The target is a bacterial stress-response A/B barrel domain-containing protein: MVHHIVMWKFKPEIEEERKADLKKDMEANLSSLIGKVPGLLSVSFVSEPFASSTHDMALVTTFEKAEDIKAYSAHPEHVKVADIYVRPFVTERACLDYRD

The starting binder is an antibody Fv, its heavy (H:) and light (L:) chains each numbered sequentially: VH: EVQLVESGGGLVQPGGSLRLSCAASGFDIDYFRMNWVRQAPGKGLEWVGEIMGYGKYITTHYAESVKGRFTISRDDSKNSLYLQMNSLKTEDTAVYYCARLGRYFYDSDDEEQKKEPWGQGTTVTVSS VL: DIVMTQTPLSLSVTPGQPASISCKSSQSVTTHLGLTFLNWVLQKPGQSPQRLIYEASKRDSGVPDRFSGSGSGTDFTLKISRVEAEDVGVYYCMQSLDGRTFGQGTKLEIK

Backbone model:
Amino acid sequence: MVHHIVMWKFKPEIEEERKADLKKDMEANLSSLIGKVPGLLSVSFVSEPFASSTHDMALVTTFEKAEDIKAYSAHPEHVKVADIYVRPFVTERACLDYRD
Amino acid sequence: EVQLVESGGGLVQPGGSLRLSCAASGFDIDYFRMNWVRQAPGKGLEWVGEIMGYGKYITTHYAESVKGRFTISRDDSKNSLYLQMNSLKTEDTAVYYCARLGRYFYDSDDEEQKKEPWGQGTTVTVSS
Amino acid sequence: DIVMTQTPLSLSVTPGQPASISCKSSQSVTTHLGLTFLNWVLQKPGQSPQRLIYEASKRDSGVPDRFSGSGSGTDFTLKISRVEAEDVGVYYCMQSLDGRTFGQGTKLEIK
Repeated sequence: MVHHIVMWKFKPEIEEERKADLKKDMEANLSSLIGKVPGLLSVSFVSEPFASSTHDMALVTTFEKAEDIKAYSAHPEHVKVADIYVRPFVTERACLDYRD
Repeated sequence: EVQLVESGGGLVQPGGSLRLSCAASGFDIDYFRMNWVRQAPGKGLEWVGEIMGYGKYITTHYAESVKGRFTISRDDSKNSLYLQMNSLKTEDTAVYYCARLGRYFYDSDDEEQKKEPWGQGTTVTVSS
Repeated sequence: DIVMTQTPLSLSVTPGQPASISCKSSQSVTTHLGLTFLNWVLQKPGQSPQRLIYEASKRDSGVPDRFSGSGSGTDFTLKISRVEAEDVGVYYCMQSLDGRTFGQGTKLEIK
């Protein structure tokens, strides 16, 4: 099983009162990619990190094969979701890909 | 250094065909939304179309003026973008640019990956 | 297709003076989340086009701060606070919400 973990911070200009709704939209739309993107096995969105965290949210995904991560990243459905719901609002992306 | 270099332009008669190439260096084209844009002599810029995706989920979109006549393709192993132009008309006469327009699919803090570079252009003349 | 309309199509400006270019889209290029898919592109004489402004108001790196963009929805403006000789060329607005559509271009010349 292949894991793709991505963490982000909100951009500094994002108002605090918007953050909860933005994360709700991110979770709903990223989770909807199950069944649309071949090889994507699971999606889990971390929206309420503990105060010890360095980042504001995370996406934890699993795939059948490592090559599926690139196919996912470039998939038109994923790009649409990322472009509308994620990339405009986040910064300081960190990513860890591994096989268990 | 990021570069885009177009080639394959020339003189062709109406109804003819021509294939343009764009060699990319300094980045992998399969991570980006790649585009063709044209400019007729003395006229403004006109978007021709785009290609994006990976493997069997590659998609293309075209301007209405070229749909059905032009085909955009990509050879990821050669890091190259192509434009197949069929049933050419005199109004297709233009300088054709390839361009990296749109965001990088894989997020990065790298300022270079946020840029939208254009090639130098290649000239297509459709004339009898 | 989203039609982009620029005014004026030509400007002749004395060095040091301001310039303003208007762009209107046939439908909103601002989403319900407040994202605006409006760009400004400059083509200098004998050169390939280059993007100056994205998201209506954000300057690309290396673009002087005398360039500013504004607007949302369907109405947009590019301003140059003090035109310099190097600013000559053709300025295009371009929407990137649905495909890409360019305005007709505005030719900026030094008087």

Every structure and binding outcome here is a computed prediction, untested by experiment.

Problem: If we change H:tyrosine 106 to asparagine in CDR-H3, do we lose predicted affinity?

Solution: No, it stays about the same, and the start remains the best design so far. A large aromatic gives way to a small polar amide, but neither version docks convincingly, so we cannot say what either touches.

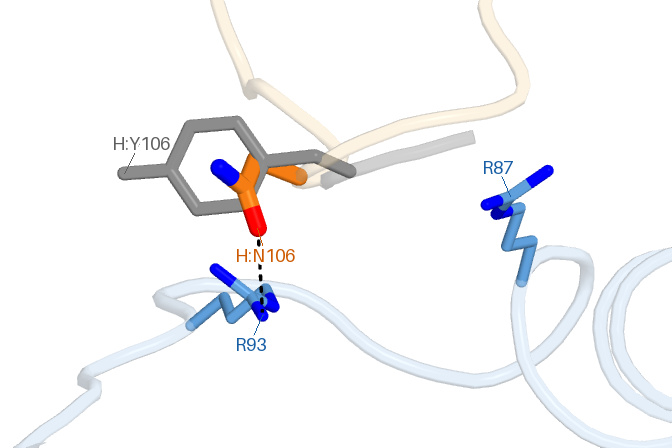
H:tyrosine 106 to asparagine, with the old side chain gray, the new one orange, and target Arg87 and Arg93 blue. In every panel, a dashed line is a polar contact in that particular model; only those that persist from model to model count as bonds in the text.

Problem: Say we swap H:glycine 53 to isoleucine in CDR-H2. Gain, loss, or no real change in predicted binding?

Solution: Loss. There is no dependable pose to explain it. Glycine has no side chain and permits tight turns, so a branched replacement may crowd or strain the loop.

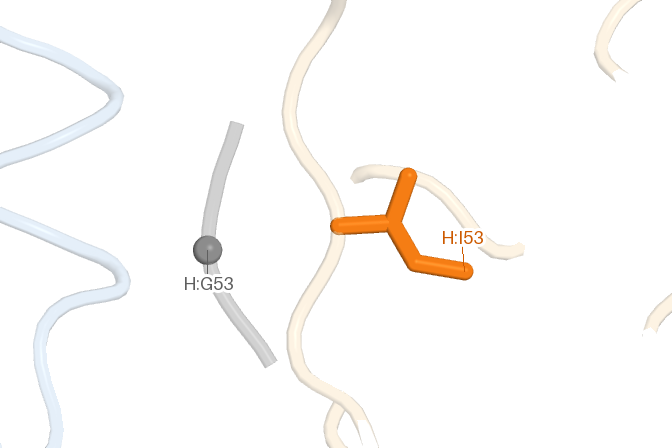
H:glycine 53 to isoleucine, with the old binder laid onto the new pose and no target residue close enough to draw.

Problem: Does changing H:tyrosine 54 to glycine, next door in CDR-H2, impair modelled binding?

Solution: No, it is left much as it was, and we keep the tyrosine. With neither design settled on the target, this step says little about what the ring could offer a formed interface.

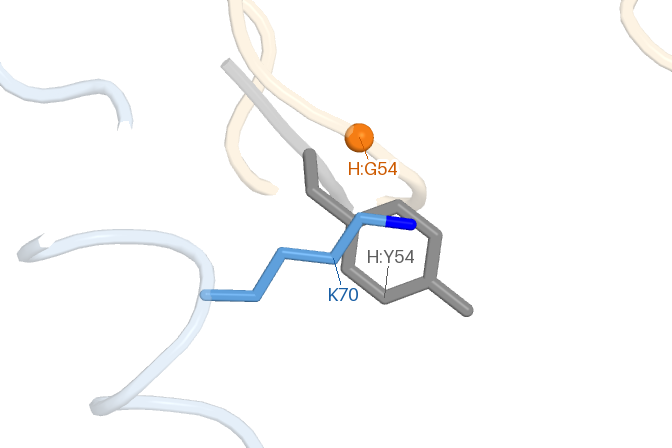
H:tyrosine 54 to glycine near target Lys70, with the old binder laid onto the new pose.

Problem: Plainly, does swapping L:leucine 33 to tyrosine in CDR-L1 help or harm predicted binding?

Solution: It harms. The binder's placement stays uncertain, so we can only suspect that the rigid ring or its hydroxyl fits less well than leucine.

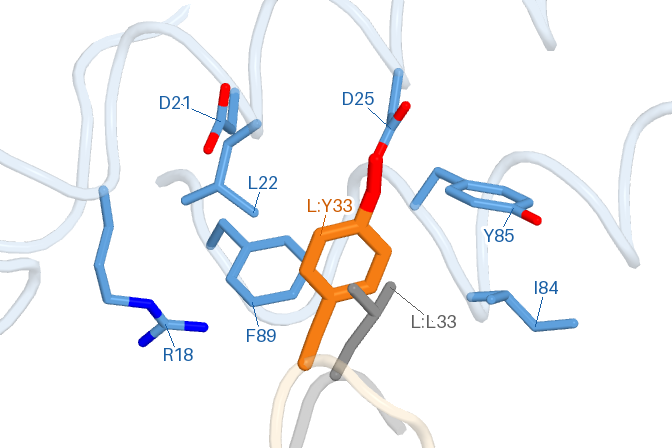
L:leucine 33 to tyrosine among target Arg18, Leu22, Ile84, Tyr85 and Phe89.

Problem: If we instead change L:leucine 33 to phenylalanine, do we lose predicted affinity?

Solution: Yes, it falls, again without a trustworthy pose. Phenylalanine is tyrosine minus the hydroxyl, so the two steps together point to the ring's bulk or shape as the likelier trouble.

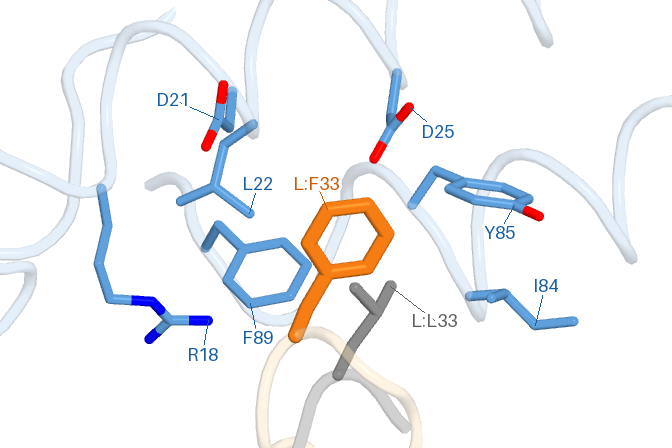
L:leucine 33 to phenylalanine among target Arg18, Leu22, Ile84, Tyr85 and Phe89.

Problem: Say we combine H:tyrosine 54 to threonine and H:tyrosine 57 to tryptophan, both in CDR-H2, with L:leucine 33 to tyrosine. Gain, loss, or no real change in modelled binding?

Solution: Loss. No reliable contacts emerge. The light-chain swap is unfavorable alone and may be responsible, but we cannot separate it from the other two.

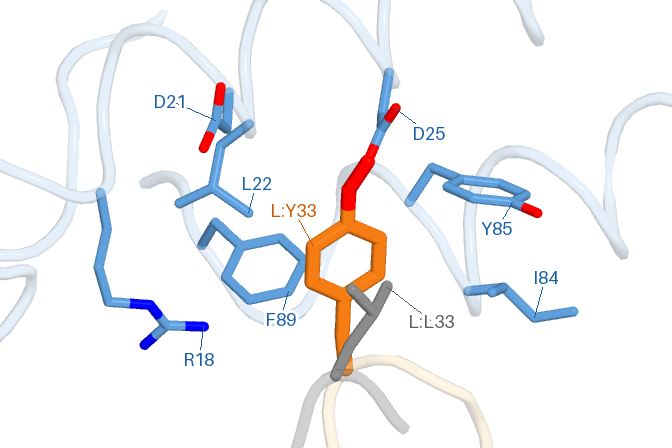
L:leucine 33 to tyrosine, shown with target Arg18, Asp25, Ile84, Tyr85 and Phe89.

Problem: Does changing H:glycine 53 to glutamine impair predicted binding?

Solution: Yes, it is impaired, and the docking remains unresolved. A flexible polar side chain loses just as the hydrophobic isoleucine does, which suggests that space or backbone shape matters more here than polarity.

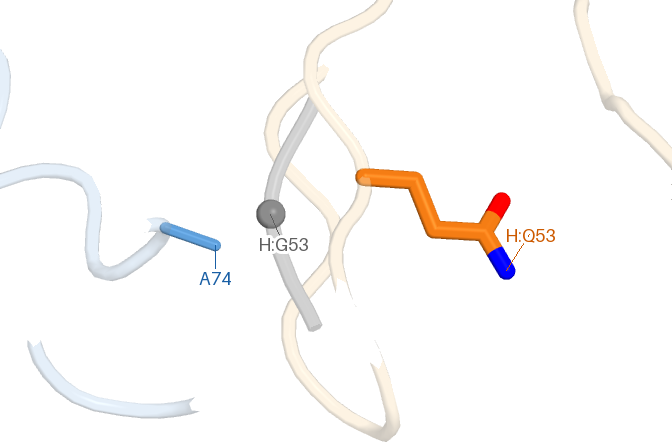
H:glycine 53 to glutamine beside target Ala74.

Problem: Does swapping L:lysine 58 to serine in CDR-L2 help or harm computed binding?

Solution: It harms. The swap removes a long, positively charged side chain, but without a credible pose we cannot tie the loss to any broken charge pair.

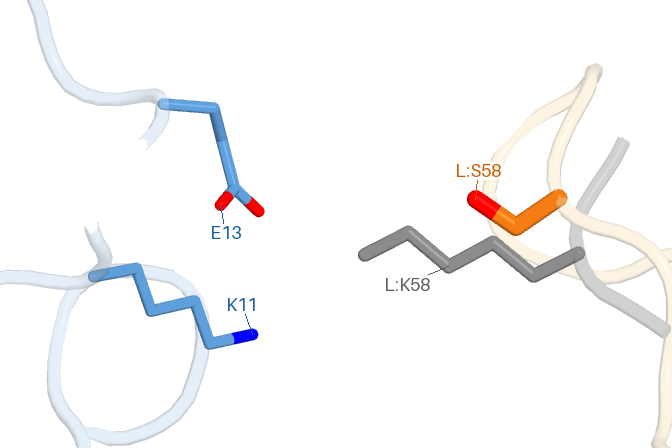
L:lysine 58 to serine near target Lys11 and Glu13.

Problem: If we change H:methionine 52 to phenylalanine and H:glycine 53 to tyrosine in CDR-H2, plus H:arginine 103 to aspartate in CDR-H3, do we lose predicted affinity?

Solution: Yes, it falls, with no firm contacts to consult. Replacing H:Gly53 is already costly on its own, so this step cannot tell us whether the charge reversal helps or hurts.

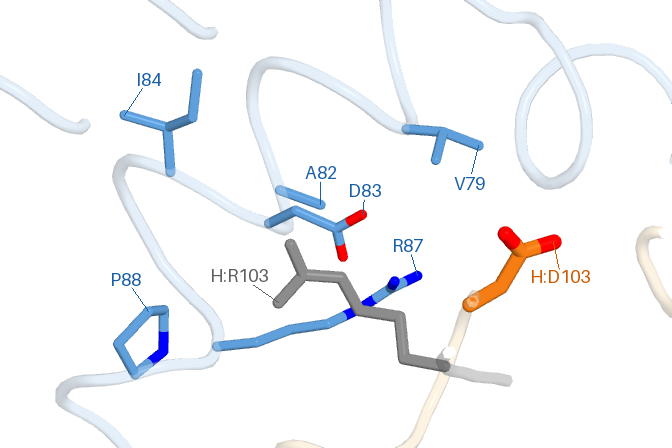
H:arginine 103 to aspartate near target Val79, Asp83, Arg87 and Pro88.

Problem: Say we swap H:aspartate 107 to glycine in CDR-H3. Gain, loss, or no real change in predicted binding?

Solution: No real change. Trading a negative charge for backbone freedom leaves the binder's position just as uncertain. The start is still the best design so far.

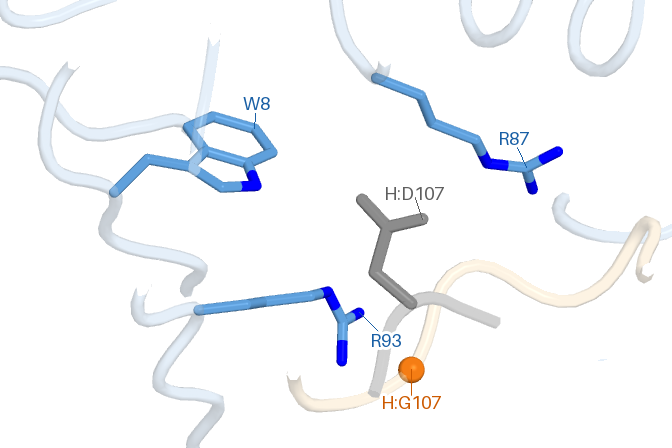
H:aspartate 107 to glycine near target Trp8, Arg87 and Arg93.

Problem: Does changing H:arginine 103 to asparagine impair modelled binding?

Solution: No, it improves, and we carry the swap forward. The binder now takes a readable pose, although H:Asn103 makes no consistent target contact. The benefit may lie in removing arginine, whose length and positive charge could be unwelcome near target Arg87. Aspartate removes that charge too, but its companion swaps may mask any benefit.

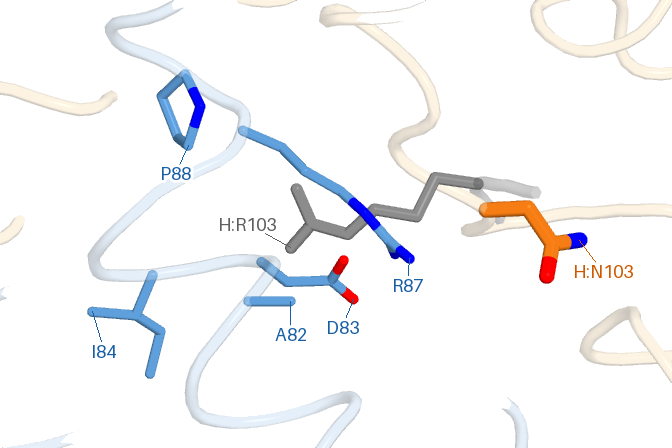
H:arginine 103 to asparagine near target Asp83, Ile84, Arg87 and Pro88.

Problem: Plainly, does swapping H:tyrosine 31 to glutamate in CDR-H1 help or harm predicted binding?

Solution: It helps, and joins the best design so far. H:Tyr31 merely rests against Lys70 on a target helix, whereas H:Glu31 forms a salt bridge with it. Pairing opposite charges plausibly explains the gain, though H:Asp109 also comes into contact with target Thr91.

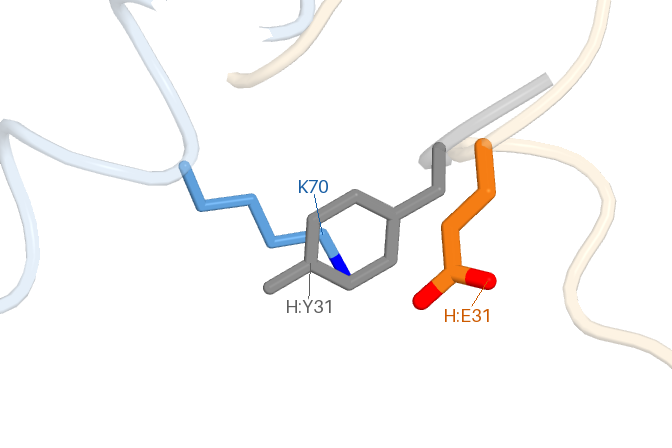
H:tyrosine 31 to glutamate beside target Lys70.

Problem: If we change H:methionine 52 to valine in CDR-H2, do we lose predicted affinity?

Solution: Yes, it falls steeply. H:Met52 lies against target Val79, and with valine in its place the binder no longer docks convincingly. Both side chains are hydrophobic, but short, branched valine probably cannot reach the helix as the long, flexible methionine does.

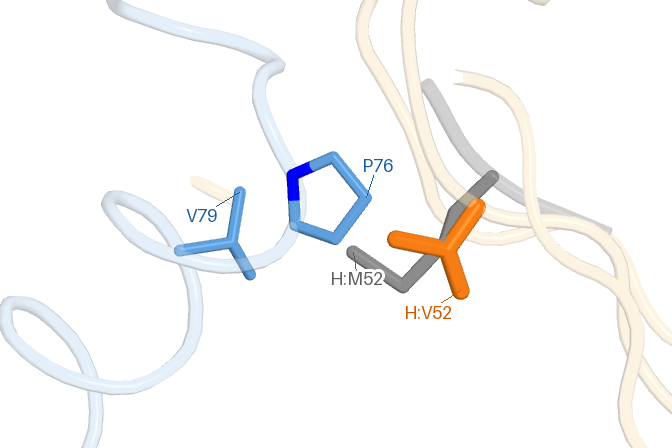
H:methionine 52 to valine near target Pro76 and Val79.

Problem: Say we swap L:leucine 35 to valine in CDR-L1. Gain, loss, or no real change in computed binding?

Solution: Gain, and we keep it. L:Leu35 touches target Pro88, while L:Val35 meets both Pro88 and Phe89, suggesting that the compact side chain nestles better against this hydrophobic stretch of loop. Elsewhere, L:Lys58 gains a salt bridge to target Glu13, while H:Asp107 and H:Asp109 lose their packing against target Arg93 and Thr91, respectively.

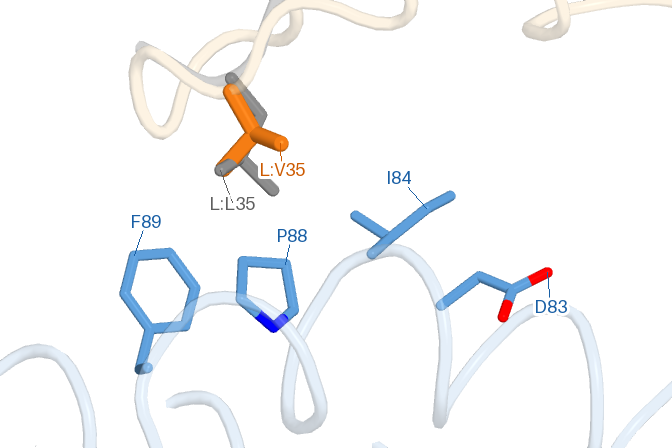
L:leucine 35 to valine near target Asp83, Ile84, Pro88 and Phe89.

Problem: Does combining H:tyrosine 57 to phenylalanine in CDR-H2 with H:tyrosine 104 to proline and H:tyrosine 106 to asparagine in CDR-H3 impair predicted binding?

Solution: No, it improves, and all three go forward. H:Phe57 keeps the tyrosine's contacts with target Pro38 and His75. H:Pro104 retains a backbone hydrogen bond to target Arg87 but gives up packing against target Ser73, Ala74 and Val79. H:Asn106 trades the tyrosine's contact with target Arg87 for a backbone hydrogen bond to target Arg93.

Nearby, H:Asn103 gains a hydrogen bond to target Asp83 and now leans on target Arg87, losing its backbone bond there. H:Phe105 picks up target Ala74, while H:Glu31 eases away from target Lys70. Proline restricts the backbone and may help reseat CDR-H3, but no single swap can take the credit. The swap to H:Asn106 is neutral alone, though only in the poorly docked start.

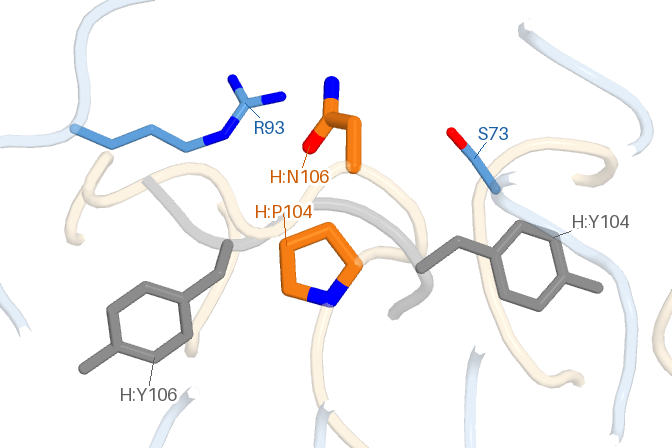
H:tyrosine 106 to asparagine and H:tyrosine 104 to proline near target Ser73 and Arg93, with the old binder laid onto the new pose.

Problem: Does swapping H:glycine 53 to alanine help or harm modelled binding?

Solution: It harms. Either residue only grazes target Ala74, but the surroundings shift. H:Phe57 loses target His75 and H:Arg33 approaches the similarly charged target Arg87, although H:Met52 gains contact with target Val79. Since even a methyl group is costly, the loop probably depends on glycine's backbone freedom.

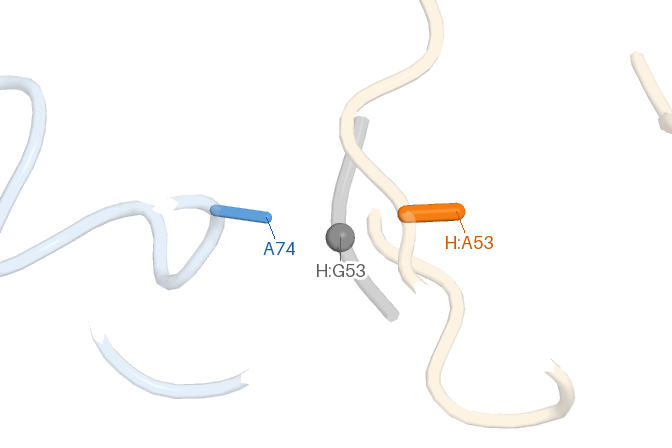
H:glycine 53 to alanine beside target Ala74.

Problem: If we change H:glutamate 31 to aspartate, do we lose predicted affinity?

Solution: No, it holds about level, and glutamate stays. H:Glu31 now only brushes target Lys70, whereas the shorter H:Asp31 forms a salt bridge with it. However, H:Asp109 loses its hydrogen bond to the backbone of target Arg93, and H:Asn106 bonds to that residue through its side chain instead of its backbone. These changes may cancel out.

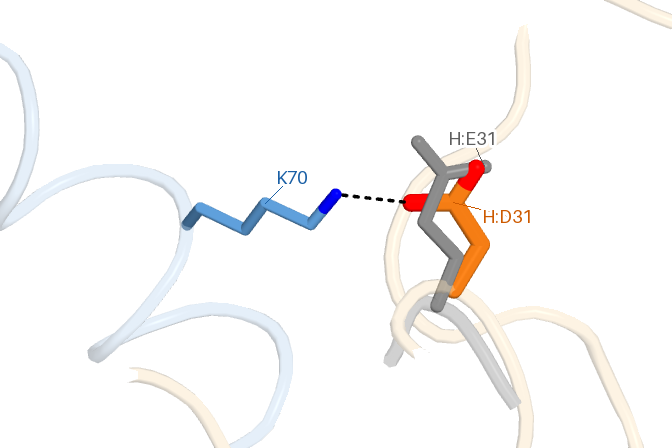
H:glutamate 31 to aspartate beside target Lys70.

Problem: Say we swap L:valine 35 to tyrosine. Gain, loss, or no real change in predicted binding?

Solution: Loss. L:Tyr35 still meets target Pro88 but, like leucine, misses Phe89, supporting the idea that a smaller side chain fits best. H:Asp109 also loses its bond to the backbone of target Arg93, and the contact H:Met52 gains with target Val79 apparently does not compensate.

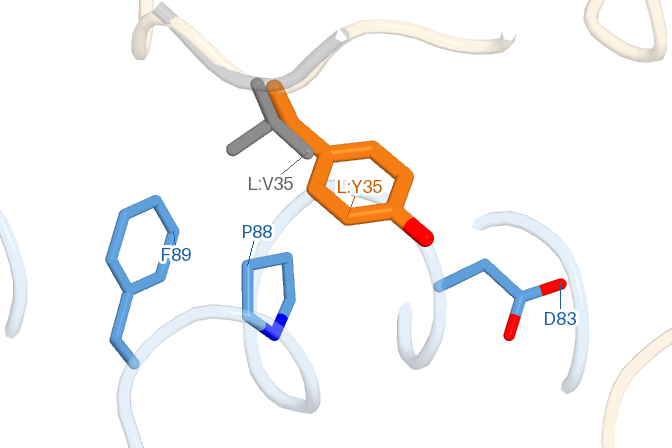
L:valine 35 to tyrosine near target Asp83, Pro88 and Phe89.

The best design overall carries H:Glu31, H:Phe57, H:Asn103, H:Pro104, H:Asn106 and L:Val35. It has a confidently modelled interface and is predicted to bind far better than the start: VH: EVQLVESGGGLVQPGGSLRLSCAASGFDIDEFRMNWVRQAPGKGLEWVGEIMGYGKFITTHYAESVKGRFTISRDDSKNSLYLQMNSLKTEDTAVYYCARLGNPFNDSDDEEQKKEPWGQGTTVTVSS VL: DIVMTQTPLSLSVTPGQPASISCKSSQSVTTHLGVTFLNWVLQKPGQSPQRLIYEASKRDSGVPDRFSGSGSGTDFTLKISRVEAEDVGVYYCMQSLDGRTFGQGTKLEIK

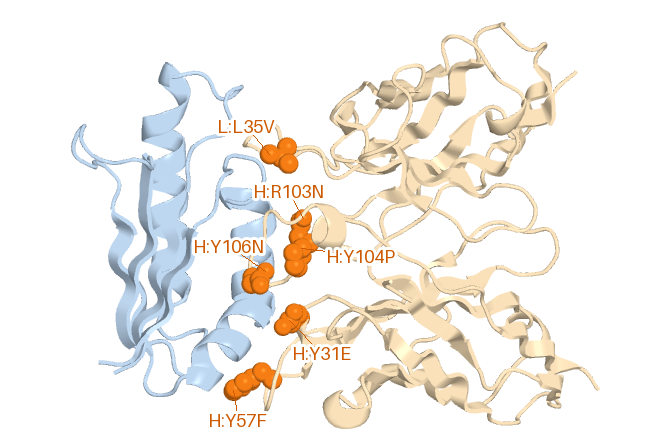
The whole final complex, target pale blue and binder pale orange, with side chains that differ from the start as orange spheres.

So what does this target want from a binder? The predictions favor acidic and polar partners for its basic residues. H:Asp30 forms a salt bridge with target Lys70, and either acid suits the neighboring position 31. H:Asp107 pairs with target Arg87, which also bonds to the backbones of H:Pro104 and H:Phe105, while H:Asn106 and H:Asp109 hydrogen-bond to target Arg93. The acidic target Asp83 takes a salt bridge from H:Arg33 and a hydrogen bond from the small, neutral H:Asn103.

Around these, the predictions favor hydrophobic side chains of well-matched size. Rings serve at H:Tyr54 against target Lys70 and Ala71, at H:Phe57 against target Pro38 and His75, and at H:Phe105 against target Ser73, Ala74 and Val79. The long H:Met52 reaches target Pro76. On the light chain, aliphatic L:Leu33 covers target Ile84, Tyr85 and Phe89, flanked by L:His32 and L:Phe37, and compact L:Val35 fits target Pro88 and Phe89.

The predictions disfavor replacing H:Gly53, shortening H:Met52 to valine, putting arginine in place of H:Asn103, and putting aromatic rings in place of L:Leu33 or L:Val35. Serine in place of L:Lys58 also loses in the starting design, though the contacts do not say why.